A lone tryptophan is the most distinctive residue of this site, sitting on a helix beside the loops of the U-box domain of Arabidopsis thaliana U-box domain-containing protein 18. The binder was a helical minibinder of 82 residues, and each substitution was made on the best design so far, called the parent. All structures and binding outcomes here are computed predictions, with no experiments behind them.

Target sequence: LKVEDLLCPISLEIMTDPVVIETGHTYDRSSITKWFGSGNITCPITGKILTSTELVDNVSVRQVIRKHCKTNGIV

Starting binder: SRAYRRWLERSRRLRERLLANFQRMLPKHLRALAASGGASEGKKAEIRRKIRIDREFITEFKALIPRLKRLEVEALRAEAAQ

The two are predicted to dock like this:
């Protein structure tokens, strides 16, 4: 587990609501929603055009973040 | 470490790509607003929201990229001191 894996690729902040997009990449919900809200329908990391902007909760990453925050005293 | 420095480099390059994306999108949205004279208030509001989002990302990334460059230099110096 590296701290880098817990950071949203858009904001570089620890994710509070990790979601997965069509390409399998995980972002913070607020960041990817803003990305789509500007009219982008692409994966920020790969640049691939998406067929859907559906967001799916990443429960595994959320649990890893919660454990990391408890261990390190981060809320 | 060498891995951390490479992660910083990838993060910076990503931000540079994302910044360029919004710098390209902003004038398109500004032209759309200027051409929207006959559009509903709802459509105009949507375009204005896109412009606001573009500007927010541009501001954020312009601030973050120099910080990442500085951290890359610091990480390289720490690596060389090994």
């Amino acid at each position: 587990l590296k701290v880098e894996d817990l950071l949203c690729p858009i904001s570089l902040e620890i994710m509070t609501d990790p979601v997965v997009i069509e390409t399998g990449h995980t972002y913070d919900r607020s960041s990817i929603t803003k990305w789509f809200g500007s009219g982008n329908i692409t994966c920020p990391i790969t640049g691939k055009i998406l067929t859907s902007t559906e967001l799916v909760d990443n429960v595994s990453v959320r649990q890893v973040i919660r454990k990391h925050c408890k261990t390190n005293g981060i809320v | 470490s060498r891995a951390y420095r490479r992660w910083l480099e990838r993060s910076r390059r990503l931000r540079e790509r994302l910044l360029a994306n919004f710098q390209r999108m902003l004038p398109k949205h500004l032209r759309a607003l200027a051409a929207s004279g006959g559009a509903s208030e709802g459509k105009k509001a949507e375009i204005r929201r896109k412009i606001r989002i573009d500007r927010e990302f541009i501001t954020e990334f312009k601030a973050l990229i120099p910080r990442l460059k500085r951290l890359e230099v610091e990480a390289l110096r720490a690596e060389a001191a090994q």

## Step 1: I53S

I53S, in the binder's second helix, probably lowered predicted affinity. It traded a branched hydrophobic side chain for a small polar one that is less comfortable in a helix. Neither version could be placed reliably on the target, so no contacts explained the result, and I53 stayed.

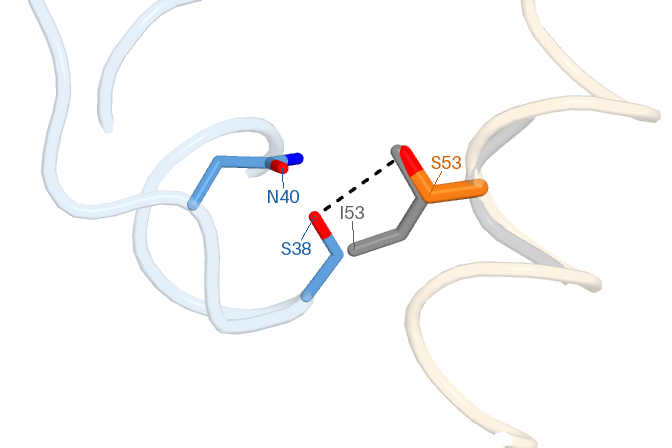
I53S near target S38 and N40, with the old binder laid onto the new pose, the old side chain in gray, the new one in orange and target residues in blue. These views use one predicted model apiece and draw its polar contacts as dashes; a bond that most other predictions lack is treated as absent in the text.

## Step 2: R17L

With R17L in the first helix, the design was probably less likely to bind, by the model. Leucine removed a positive charge and the side chain's ability to donate hydrogen bonds. The docking was uncertain both before and after, which left the cause open, and the starting design remained the parent.

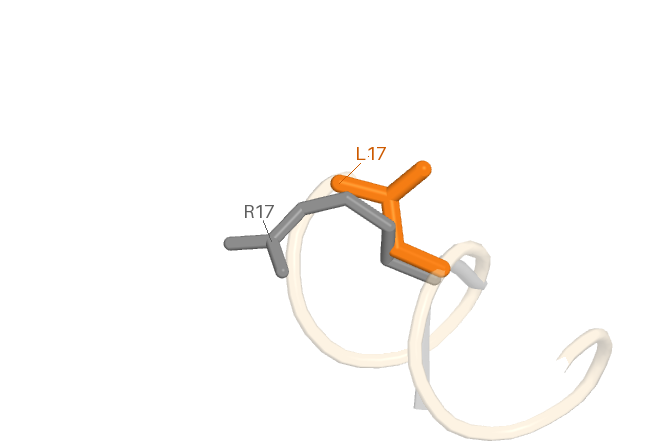
R17L, with the old binder laid onto the new pose and no target residue near enough to draw.

## Step 3: M25H

M25H, further along the first helix, gave a design predicted to bind worse, though with some doubt. A flexible, oily side chain became a polar ring, but again there was no trustworthy pose to interpret. Methionine was retained.

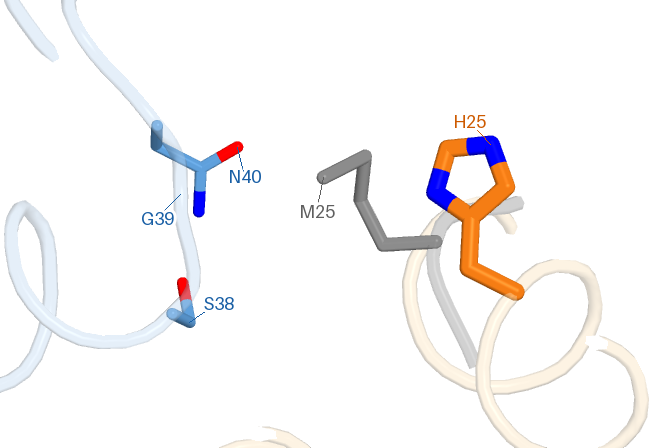
M25H with target S38, G39 and N40.

## Step 4: R49E

R49E reversed a charge on the second helix, and predicted affinity rose sharply. The binder now adopted a well-defined pose, yet E49 made no consistent contact with the target, so direct contacts did not account for the gain. One possibility is that an acid eased repulsion in a stretch of the binder crowded with arginine and lysine. This design became the parent.

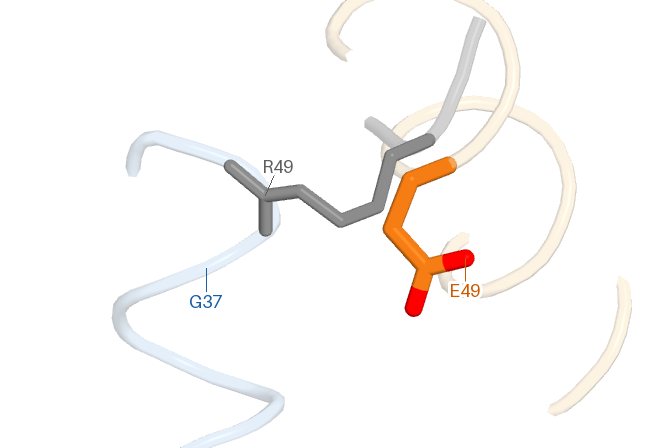
R49E with target G37.

## Step 5: R15T

R15T, in the first helix, was predicted to destabilize the complex severely. The arginine had hydrogen bonded to the backbone of target P9 and rested against target L12, whereas the threonine variant had no dependable pose at all. A short, beta-branched residue presumably could not reach that loop as arginine did. The parent kept R15.

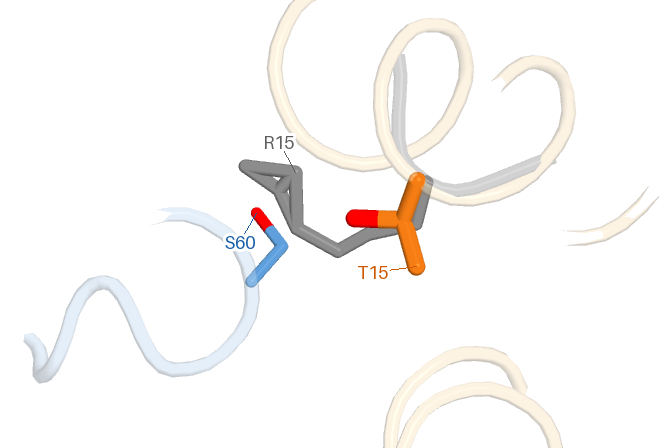
R15T with target S60, the old binder laid onto the new pose.

## Step 6: A3S

A3S, near the binder's N terminus, left predicted affinity about where it was. Alanine and serine both merely grazed target K2, so the added hydroxyl apparently had little to do. Elsewhere, new packing such as binder F57 against target W35 came alongside lost contacts with target S38 and G39. The substitution was not carried forward.

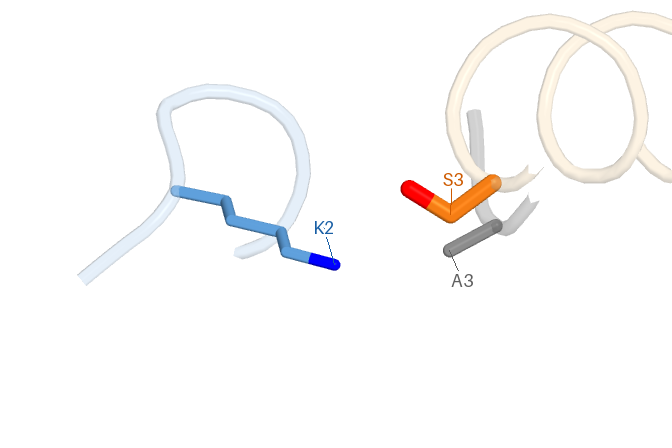
A3S beside target K2.

## Step 7: E56Q

The modelled interface was about as good after E56Q in the second helix. Glutamate had formed a salt bridge with target K34, which the neutral glutamine only brushed, and some packing shifted elsewhere. That suggests the ion pair was worth little, as is common when water competes for both charges. The parent was unchanged.

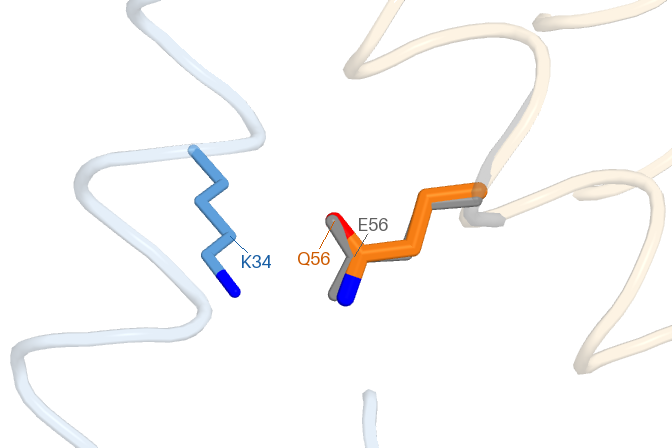
E56Q beside target K34.

## Step 8: F22I

F22I, in the first helix, was predicted to bind better. Phenylalanine had lain against target W35 and S38, while isoleucine touched only W35. On the second helix, binder F57 gained packing with W35, and binder E56 with target K34. The smaller side chain may have let both helices settle around the tryptophan. F22I joined R49E in the parent.

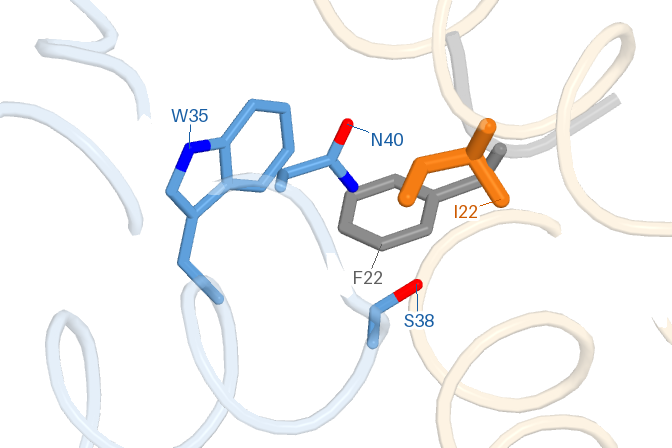
F22I with target W35, S38 and N40.

## Step 9: L64V

Predicted affinity fell with L64V in the second helix. The position was only marginally in contact, with leucine skimming target S11 and valine skimming target L12. Further away, binder M25 lost its packing with target G39, binder D54 its hydrogen bond to target S38, and binder F57 its packing with target I10, although binder E60 gained a salt bridge to target K34. Valine is a poorer helix former and may have shifted how the helices sat. Leucine stayed.

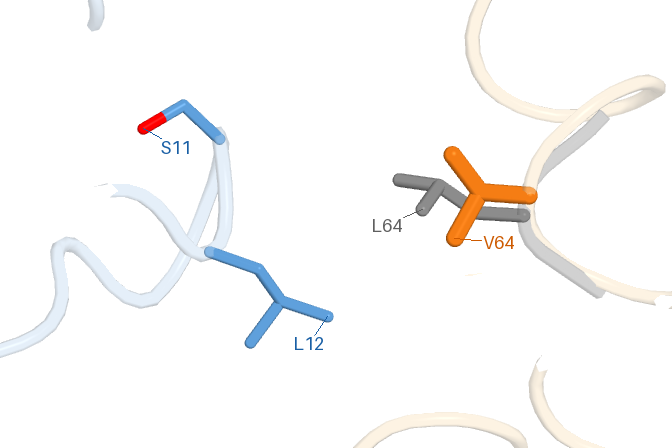
L64V near target S11 and L12.

## Step 10: I22Q

I22Q put a polar residue at binder position 22, and the modelled interface improved. Glutamine still leaned on target W35 and added hydrogen bonds to target S38 and N40, while binder L14 came away from target P9. The likely reason is that glutamine suits a mixed patch, offering its methylene groups to the indole and its amide to the polar rim. This became the new parent.

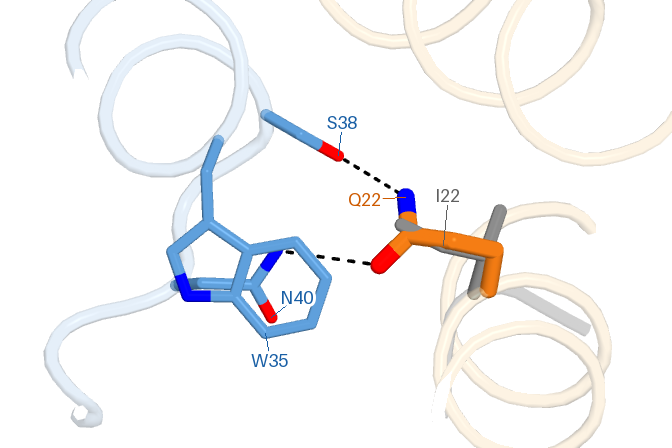
I22Q with target W35, S38 and N40.

## Step 11: Y4R

Y4R, early in the first helix, was predicted to bind about as well as the parent. Tyrosine's packing against target E4 gave way to a salt bridge with the same residue, and binder E56 lost its packing with target K34. Pairing charges at this edge seemed to offer no net advantage, and Y4 was kept.

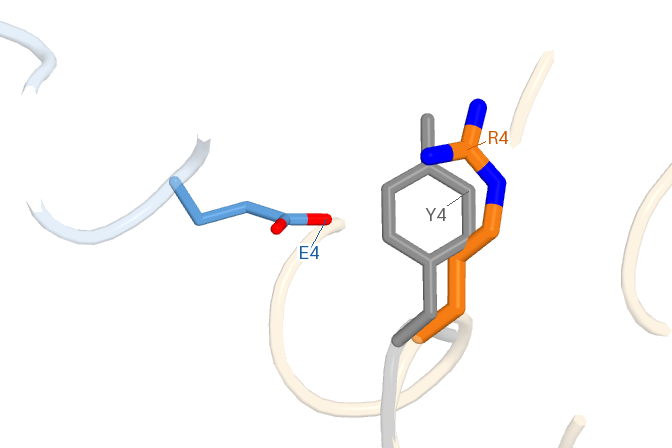
Y4R beside target E4.

## Step 12: R15V

With R15V in the first helix, the design was far less likely to bind, by the model. In this parent, arginine hydrogen bonded to the backbone of target P9 and I10 and lay across target L12. With valine, the binder could no longer be placed with confidence. Since polar threonine and nonpolar valine fared alike, arginine's reach and its hydrogen bond donors were probably what mattered. R15 was retained.

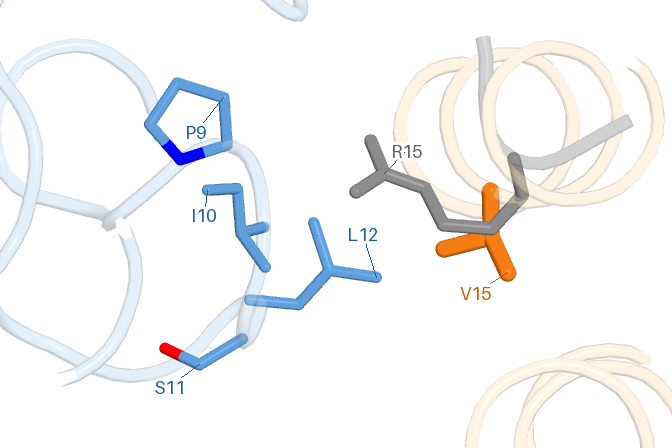
R15V with target P9, I10, S11 and L12.

## Step 13: Y4N

Y4N made no real difference to predicted affinity. The short asparagine hardly reached target E4, where tyrosine had packed, and binder L64 picked up packing with target L12. Aromatic, basic and small polar residues had now performed similarly at this end of the first helix, pointing to a tolerant position. The parent stayed as it was.

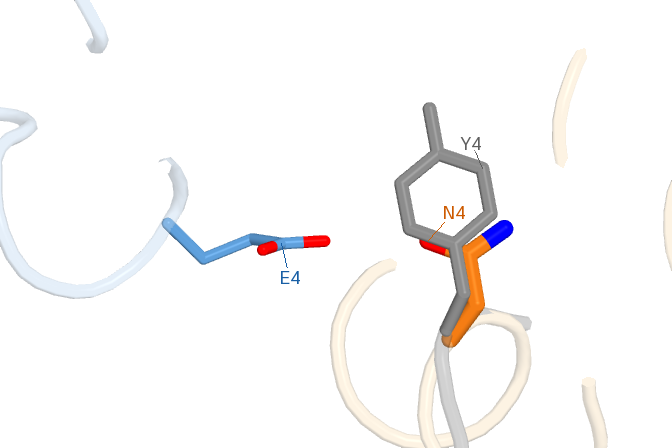
Y4N beside target E4.

## Step 14: E56D

E56D shortened an acid on the second helix and was predicted neither to stabilize nor to destabilize the complex. Aspartate preserved both the salt bridge and the packing with target K34, whose flexible side chain could presumably accommodate either length. Binder S11 gained contact with target L12 as binder F57 lost it with target I10. E56 remained.

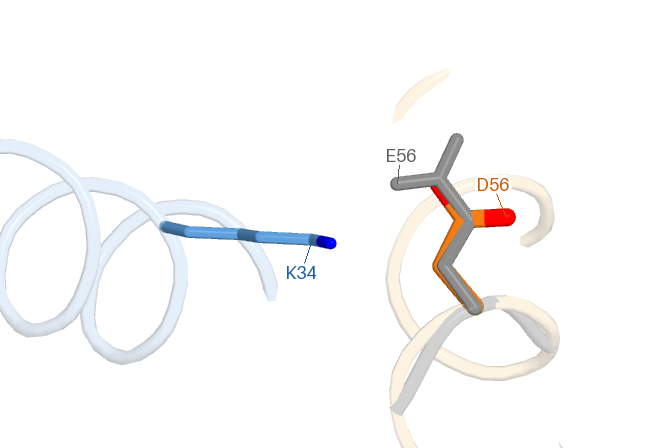
E56D beside target K34.

## Step 15: L68V

Predicted affinity held roughly steady with L68V in the second helix. Leucine had sat against target L12, which the shorter valine scarcely met, and binder F57 lost its packing with target I10. This hydrophobic contact with L12 therefore looked like a minor contributor. The substitution was not adopted.

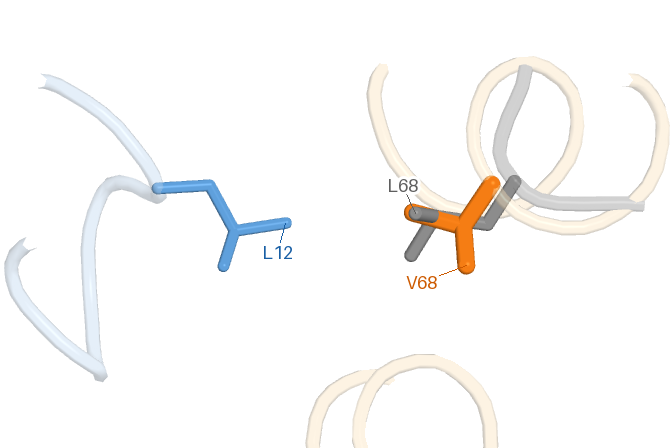
L68V beside target L12.

## Step 16: Q22E

Q22E, in the first helix, was about as likely to bind as the parent, by the model. Glutamate kept the packing with target W35 and the hydrogen bond to target N40. Target S38 lost its hydrogen bonds with binder residues 22 and 54, and binder F57 came off target I10. A side chain of the same shape that still reached N40 was apparently enough. Glutamine stayed in the parent.

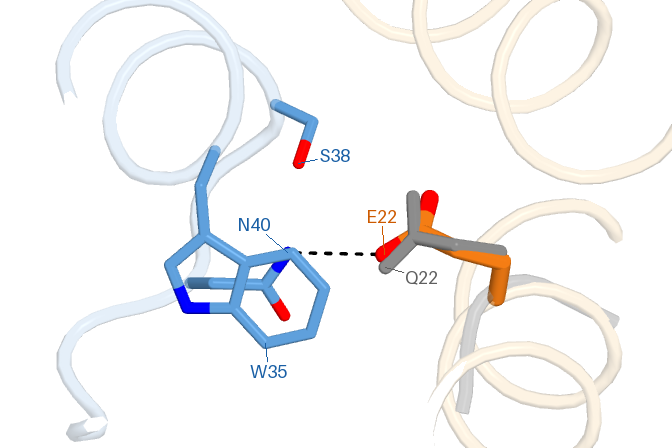
Q22E with target W35, S38 and N40.

## Step 17: A35G

A35G, at the far end of the binder's first helix, left the modelled interface no better or worse. Neither residue had a lasting contact with the target, and glycine's extra flexibility probably cost little so close to the end of a helix. Alanine was kept.

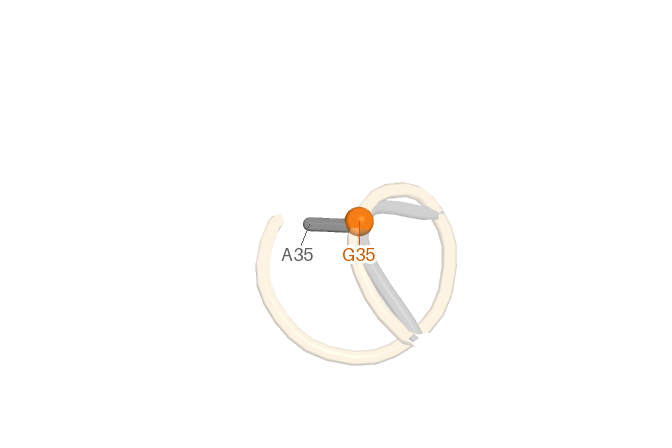
A35G, with no target residue near enough to draw.

## The best design and what the target wants

The best design came from step 10. It differed from the start by F22Q and R49E, had a confidently modelled interface and was predicted to bind far better.

Final binder: SRAYRRWLERSRRLRERLLANQQRMLPKHLRALAASGGASEGKKAEIREKIRIDREFITEFKALIPRLKRLEVEALRAEAAQ

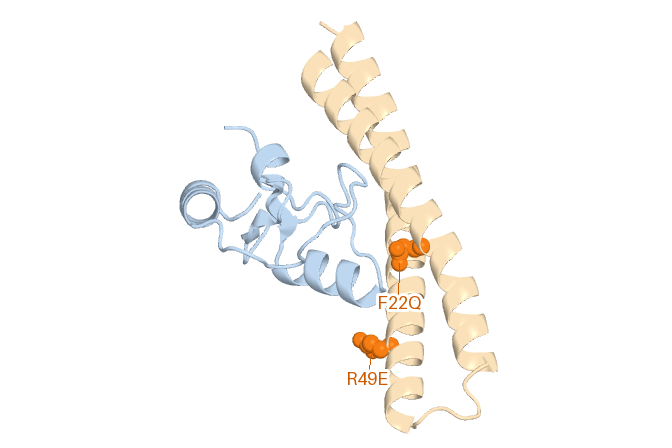
The whole final complex, with the target in pale blue, the binder in pale orange and the side chains that differ from the start as orange spheres.

The predictions favor a binder that both holds the target's P9 to L12 loop and surrounds its W35. For the loop, they favor arginine at binder position 15, long enough to cross L12 and hydrogen bond to the backbone. Beside the tryptophan, they favor glutamine at binder position 22, or about equally glutamate, lying against the ring with a polar tip reaching target N40. Isoleucine was less favorable there, and phenylalanine less so again. They also strongly prefer glutamate to arginine at binder position 49, for reasons the contacts did not reveal.

Binder L18, N21 and F57 completed the packing around target W35, while binder W7, L14 and F61 covered hydrophobic loop residues, but none of these was varied. Binder R17, M25 and I53 also contacted the target in the final model, and the substitutions tried there, before a pose had emerged, were probably unfavorable.

Binder positions 3, 4, 35, 56 and 68 tolerated what was tried, and salt bridges to target E4 or K34 brought no evident predicted benefit. By the model, the things to avoid are short side chains at binder position 15, a bulky phenylalanine at 22, a return to arginine at 49 and valine in place of L64.